The target is the U6 snRNA-associated Sm-like protein LSm8 from Diptera.

Target sequence: MSGLESYINHTVSIITADGRNFIGTLKGFDQTINIIIDECHERVFSTTSGIEQIVLGLHIIRGDNIAVIGLIDETIDSRLDLANIRGEPLGPVVH

Starting nanobody, numbered sequentially along the chain: QVQLQESGGGLVQAGGSLRLSCAASGNAFKDKIMGWYRQAPGKEREFVAAISDDGITFYADSVKGRFTISRDNAKNTVYLQMNSLKPEDTAVYYCASSSTKYWGQGTQVTVSS

In silico complex, binder last:
């Protein structure tokens, strides 16, 4: 995927198939789009409190669990007031 | 206590090879991502390579094709085979584990021209 090379050493947001959101610096990927991210944290949404950030550090996300990868607009992201954002967590489709 | 111990550094001429080892104790190794970082004087620490618990490897662009990371899960040891060394590879090399932010003492690699 030619687009991911340009993401190396940039901050990315990943949404996984089970609805989790990970933020970190992309350090590499392989042919099946397994990715390694450094300075990674998960952003956990809820309807009752602000976004919780769970620090993970060096983290691998398997390619078959990736739904979305995108570059973070750091100007916009740095202005977000995460403590005051509410939202329903994404969940898996299965009940 | 979690401990990481690097070894195998030294002085080598450009074009030469070295093999670094990192022995881990405690819970720093099992099921963890193991990696190597390096830091040259006056520069920030940089990512070199990493290997997942089941053997998926990643490399910084500056070392691809020259360095190989591997692990021996029975010995709780991760290795970095460094070939075709360049003076730009001169740095202290640190082993790291994803379970904690522990770093070893580092091992000095010096590549002379």
């Amino acid at each position: 995927m030619s687009g991911l090379e340009s993401y190396i050493n940039h901050t990315v947001s990943i949404i996984t198939a089970d609805g989790r959101n990970f933020i970190g610096t992309l350090k590499g990927f392989d042919q099946t789009i397994n990715i390694i991210i450094d300075e990674c944290h998960e952003r956990v949404f809820s309807t009752t409190s602000g976004i919780e950030q769970i620090v993970l550090g060096l983290h691998i996300i398997r390619g078959d669990n990736i739904a979305v990868i995108g570059l973070i607009d750091e100007t916009i992201d740095s202005r977000l007031d995460l403590a005051n954002i509410r939202g329903e967590p994404l969940g898996p489709v299965v009940h | 206590q979690v401990q990481l111990q690097e070894s195998g550094g030294g002085l080598v001429q450009a074009g030469g090879s070295l093999r670094l080892s990192c022995a881990a104790s405690g819970n720093a190794f099992k099921d963890k991502i193991m990696g190597w970082y390096r830091q040259a004087p006056g520069k920030e620490r940089e990512f070199v390579a990493a290997i997942s618990d089941d053997g998926i490897t990643f490399y910084a662009d500056s070392v691809k094709g020259r360095f190989t990371i591997s692990r021996d899960n029975a010995k709780n040891t991760v290795y970095l085979q460094m070939n075709s060394l360049k003076p730009e590879d001169t740095a202290v090399y640190y082993c790291a584990s994803s379970s904690t932010k522990y770093w070893g003492q580092g091992t000095q690699v010096t590549v002379s021209s």

All structures and binding outcomes here are computer predictions rather than measurements.

The first variant pairs I56G with T57S in the binder's CDR2, and predicted binding worsens sharply. In the starting design, I56 rests against target R62, while T57 has no stable partner. After the swaps, the model cannot place the binder with confidence. Glycine removes a hydrophobic side chain and loosens the backbone, either of which could matter, but the two swaps cannot be judged separately. The starting design remains the baseline.

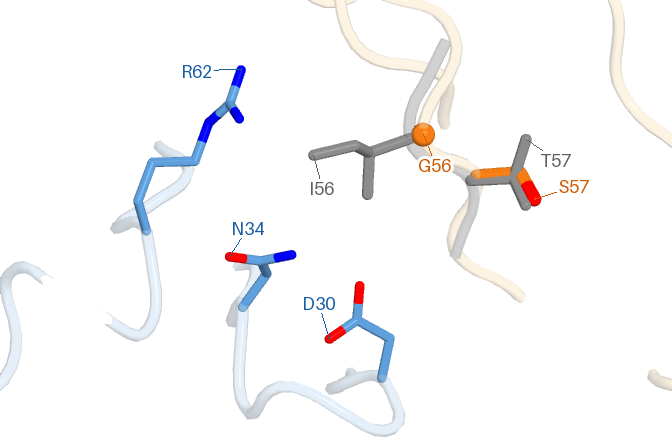
I56G and T57S are laid onto the earlier pose near target D30, N34 and R62, with old side chains in gray, new ones in orange and target residues in blue. In every panel, a dashed line is a polar contact in that particular model; some don't hold up in repeat predictions, and the text doesn't count them.

In comparison to the baseline, the binder carrying Y59F in CDR2 and S99P in CDR3 shows a predicted gain in affinity. Position 59 makes no lasting contact as either residue, whereas P99 packs against target L56, which S99 did not. Binder S98 gains a hydrogen bond to the backbone of that leucine, and framework residues Y37 and F47 gain packing on target D38 and L58, respectively. Proline may hold CDR3 in a useful shape, though neither swap is tested alone. Both enter the baseline.

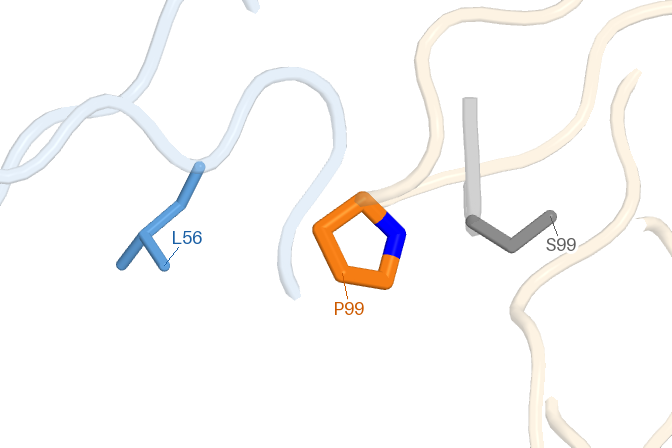
S99P is shown beside target L56.

The next swap, F58R in CDR2, is predicted to underperform the baseline by a wide margin. Binder F58 lies across target G28, F29, N34, I35, I36 and I60, a largely nonpolar patch of strand residues. With arginine, no reliable pose emerges. A flexible, charged side chain is probably a poor substitute for a flat hydrophobic ring on this surface, and F58 stays.

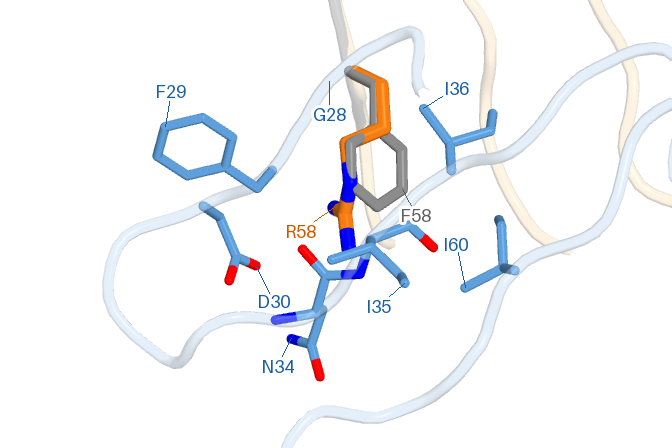
F58R is laid onto the earlier pose among target G28, F29, D30, N34, I35, I36 and I60.

Introduced into CDR3, S98R lowers the predicted affinity. Binder S98 hydrogen-bonds to the backbone of target L56 and L58 and also packs against L58. Arginine keeps the packing but loses the hydrogen bonds. This suggests that the site suits a short polar residue able to sit close to the target's main chain. The baseline keeps serine.

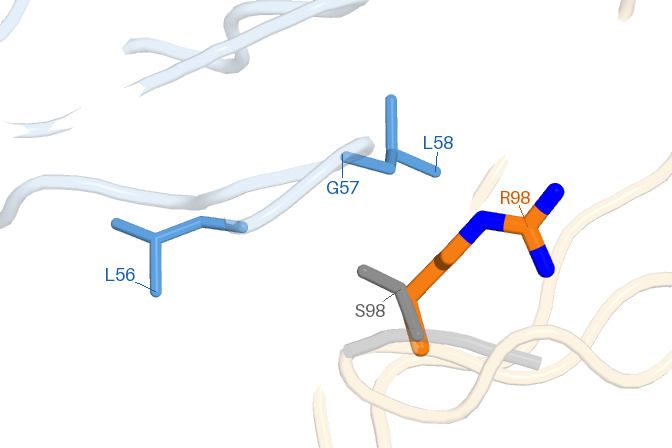
S98R is shown with target L56, G57 and L58.

If A50P is made in CDR2, binding is likely to be much poorer. Binder A50 only grazes target I36 and L58, while proline packs against both and against I60. The surroundings shift too: binder Y37 trades its packing on target D38 for L58, and binder I56 leaves target R62 for N34 and I60. Proline lacks a backbone NH and restricts the chain, so strain may outweigh the extra packing. The swap is dropped.

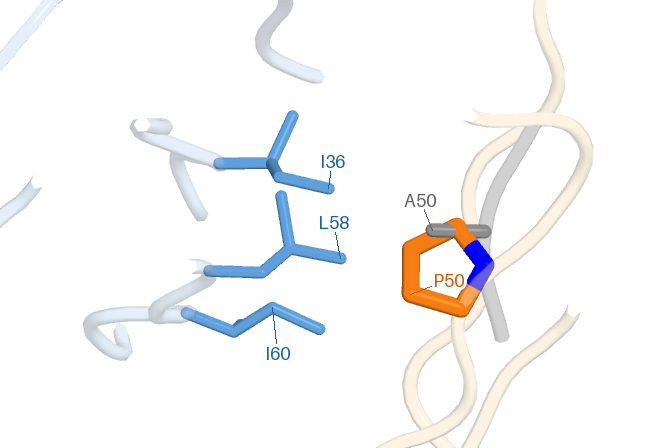
A50P is shown with target I36, L58 and I60.

Predicted binding with K101E in CDR3 holds about level. Binder K101 merely brushes target V55, and glutamate finds no consistent partner. Since reversing the charge makes so little difference, this position probably contributes little at the edge of the interface. The baseline is unchanged.

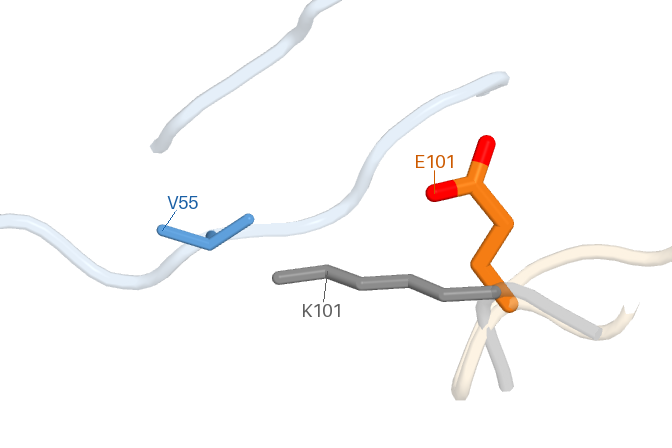
K101E is shown near target V55.

Compared with the baseline, the binder carrying I33M in CDR1 and F58I in CDR2 shows a computed loss of affinity. M33 covers target L58, H59 and I60, just as I33 does, and binder I58 reaches the same patch as F58. Binder I56 even adds packing on target N34 and I60, and binder K64 hydrogen-bonds to the backbone of target F29. These contacts do not account for the loss. The new side chains may fit their surfaces less closely, but neither can be singled out, and neither is kept.

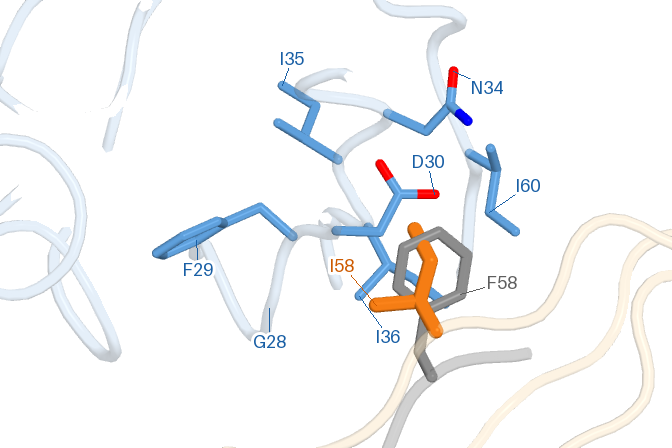
F58I is shown among target G28, F29, D30, N34, I35, I36 and I60.

The pair I56V and S98K is predicted to fall far short of the baseline. The packing of binder I56 on target R62 and the hydrogen bonds from binder S98 give way to a complex too uncertain to interpret. Valine shortens the CDR2 side chain, while lysine puts a long, charged one where arginine has already fared poorly. Either could contribute, and both are discarded.

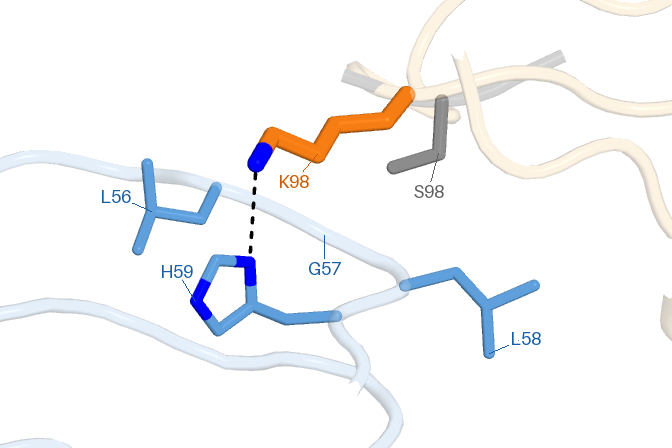
S98K is shown with target L56, G57, L58 and H59.

Placed in CDR2, I56N compromises the predicted affinity. Where isoleucine packs on target R62, asparagine only skims N34 and R62, and nearby binder F58 loses its contact with target G28 and F29. Although these target neighbors of position 56 are polar, an amide gains no hydrogen bond with them. Nonpolar bulk seems more useful here, and I56 stays.

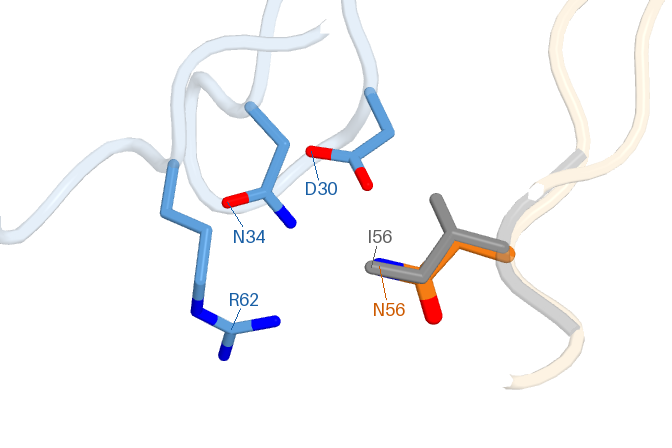
I56N is shown near target D30, N34 and R62.

If S98L is made in CDR3, binding is expected to be far weaker. Serine's hydrogen bonds to the backbone of target L56 and L58 are replaced by no dependable binding arrangement at all. A leucine might seem a natural partner for those leucines, but its side chain cannot hydrogen-bond and may crowd the main chain. As with arginine, a larger residue fares worse, so S98 remains.

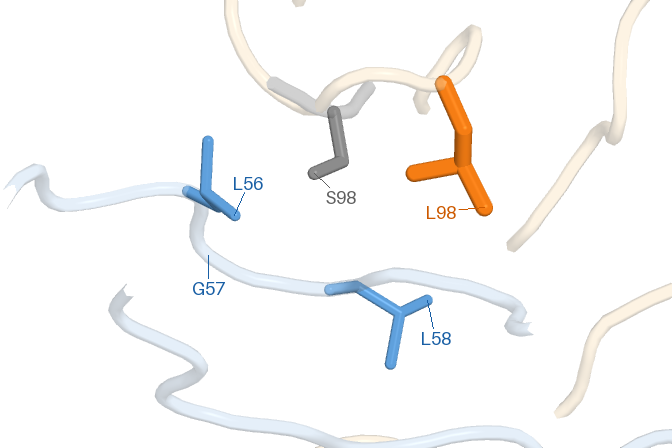
S98L is shown with target L56, G57 and L58.

Modelled binding with I56L in CDR2 improves. The binder's new L56 packs against target N34 in place of R62, and binder F58 gives up its contact with target G28. Leucine has the same size and hydrophobic character as isoleucine but branches farther from the backbone, which may let it settle more comfortably against N34. The gain appears to come from fit rather than from more extensive contact. I56L joins the baseline.

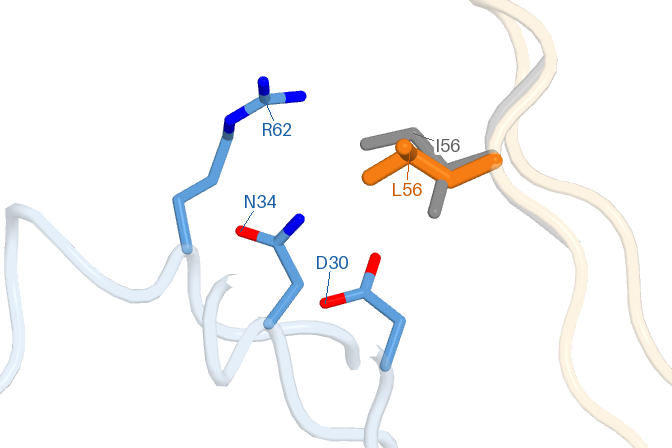
I56L is shown near target D30, N34 and R62.

Relative to this baseline, the binder carrying F58Y shows a large predicted loss of affinity. Binder F58 packs on target F29, N34, I35, I36 and I60, but the tyrosine variant cannot be positioned reliably. The only addition is a hydroxyl, which may lack room or a hydrogen-bonding partner on this patch. Phenylalanine is retained.

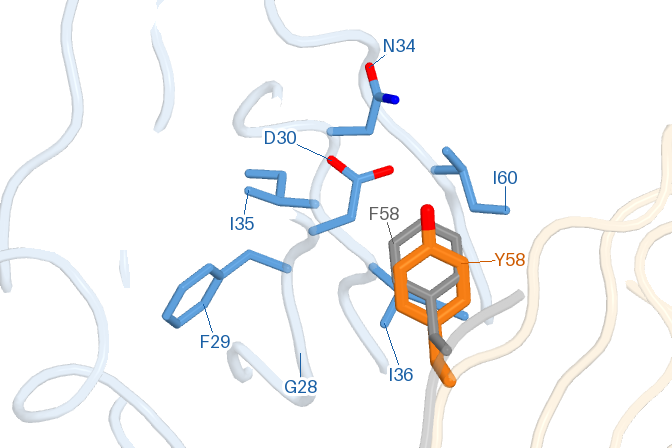
F58Y is shown among target G28, F29, D30, N34, I35, I36 and I60.

The CDR1 swap K32N is predicted to outperform the baseline. Neither lysine nor asparagine makes persistent contact with the target, so the contacts offer no explanation. Removing a positive charge or changing the loop's preferred shape next to binder I33 could help indirectly, though both ideas are conjecture. K32N is carried forward.

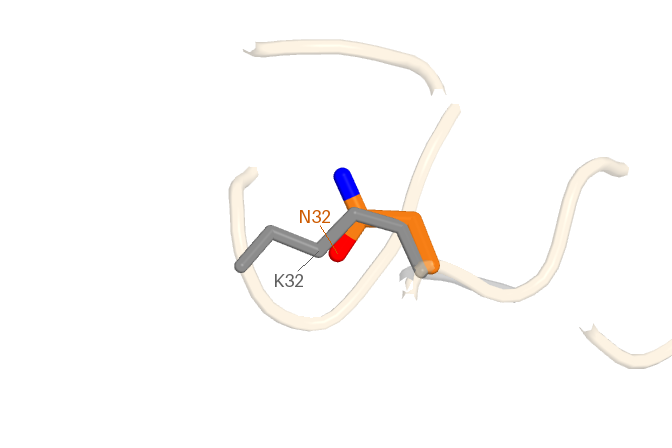
K32N is shown with no target residue close enough to be drawn.

Introduced into the baseline that now includes N32, F58Y gives a greatly reduced predicted affinity. This time there is a pose to inspect. Binder Y58 keeps the phenylalanine's contacts with target F29, I36 and I60 but loses N34 and I35, and binder F47 comes away from target I36. The hydroxyl plausibly shifts the ring and disturbs the surrounding packing, in keeping with the earlier tyrosine result. F58 stays again.

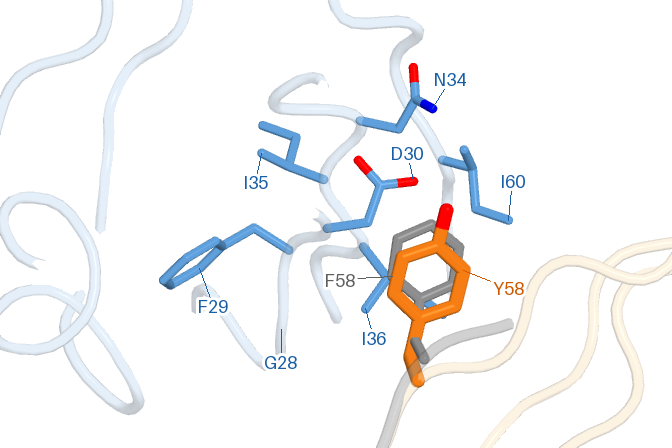
F58Y is shown in the updated binder with target G28, F29, D30, N34, I35, I36 and I60.

If I33M is made on its own, binding is likely to be much worse. Methionine preserves isoleucine's packing on target L58, H59 and I60 and extends to I36, while binder L56 picks up target R62. The added contacts leave the drop unexplained, although a compact, branched side chain may fit better than a long, flexible one. The earlier pairing with F58I lost less, but on a different baseline, so the effects cannot simply be subtracted. I33 is kept.

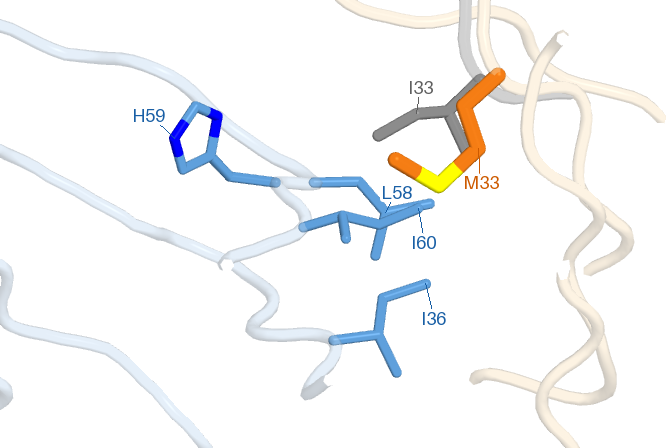
I33M is shown with target I36, L58, H59 and I60.

Computed binding with A50G and L56T, both in the binder's CDR2, worsens markedly. Alanine's light contact with target I36 and L58 shrinks to a faint touch on I36. Threonine gives up leucine's packing on target N34 and only grazes D30. Both swaps remove nonpolar bulk, which probably loosens the interface, though their shares of the loss are unknown. Neither is adopted.

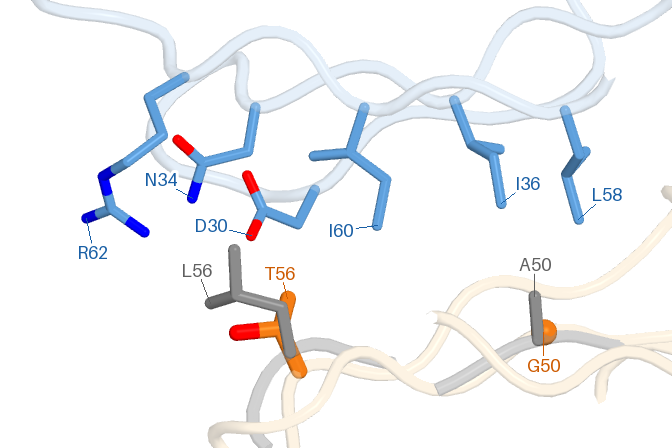
L56T and A50G are shown with target D30, N34, I36, L58, I60 and R62.

Against the baseline, the binder carrying I33A in CDR1 shows a steep fall in predicted affinity. Alanine still reaches target I60 but no longer covers L58 or H59. New packing of binder Y37 on target L58, and of binder K101 on target L56, evidently fails to compensate. Taken with the methionine result, this suggests that position 33 needs both the bulk and the shape of isoleucine, which remains.

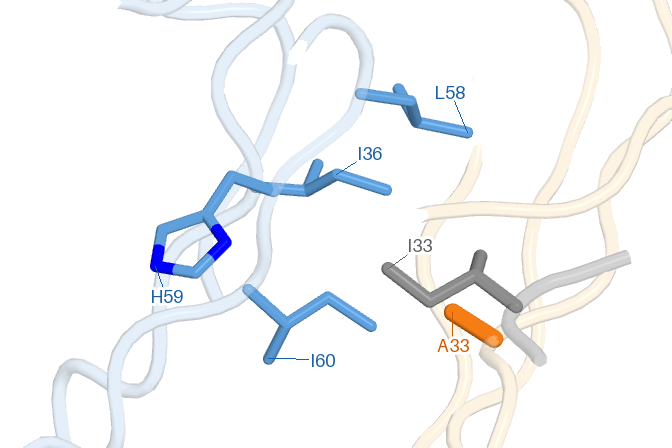
I33A is shown with target I36, L58, H59 and I60.

The binder swap L56V is predicted to trail the baseline. Leucine packs on target N34, whereas valine makes only glancing contact with D30, N34 and R62. Binder F58 regains target G28, but that is not enough. Valine is hydrophobic yet probably too short to fill the space, so leucine stays.

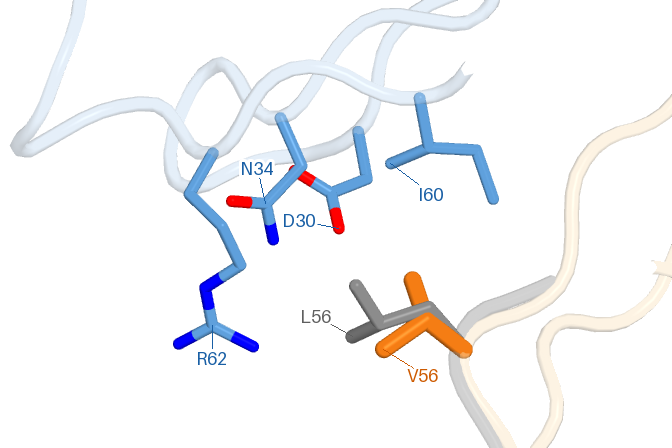
L56V is shown near target D30, N34, I60 and R62.

The best design overall carries K32N, I56L, Y59F and S99P. It is predicted to bind far better than the starting nanobody, and its interface is modelled with confidence.

Final sequence: QVQLQESGGGLVQAGGSLRLSCAASGNAFKDNIMGWYRQAPGKEREFVAAISDDGLTFFADSVKGRFTISRDNAKNTVYLQMNSLKPEDTAVYYCASSPTKYWGQGTQVTVSS

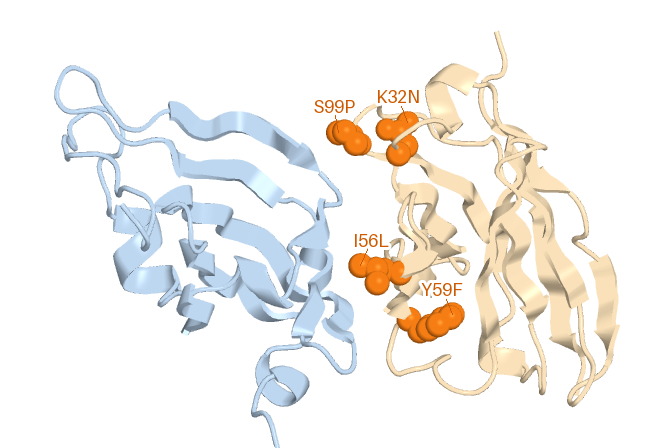
The final complex shows the target in pale blue and the binder in pale orange, with side chains that differ from the start as orange spheres.

For this target, the predictions favor closely fitted hydrophobic side chains with polar anchors around them. Binder position 58 does best as phenylalanine, covering target F29, N34, I35, I36 and I60. Position 33 favors isoleucine against target L58, H59 and I60, and position 56 favors leucine against target N34. Position 98 suits a small serine that hydrogen-bonds to the backbone of target L56 and L58, and position 50 fares best as alanine. The final model also uses binder Y37 to hydrogen-bond with target D38, binder D54 to form a salt bridge with target R62, and binder F47 to pack on target K27 and I36, although none of these is varied. Binder N32 and the pair F59 and P99 are worth keeping, even though their roles are less clear.

The predictions argue against charge or a hydroxyl at binder position 58, alanine or methionine at 33, shorter or polar residues at 56, bulky residues at 98 and proline at 50. Extra contacts alone are a poor guide, since several variants gain them and still lose predicted affinity.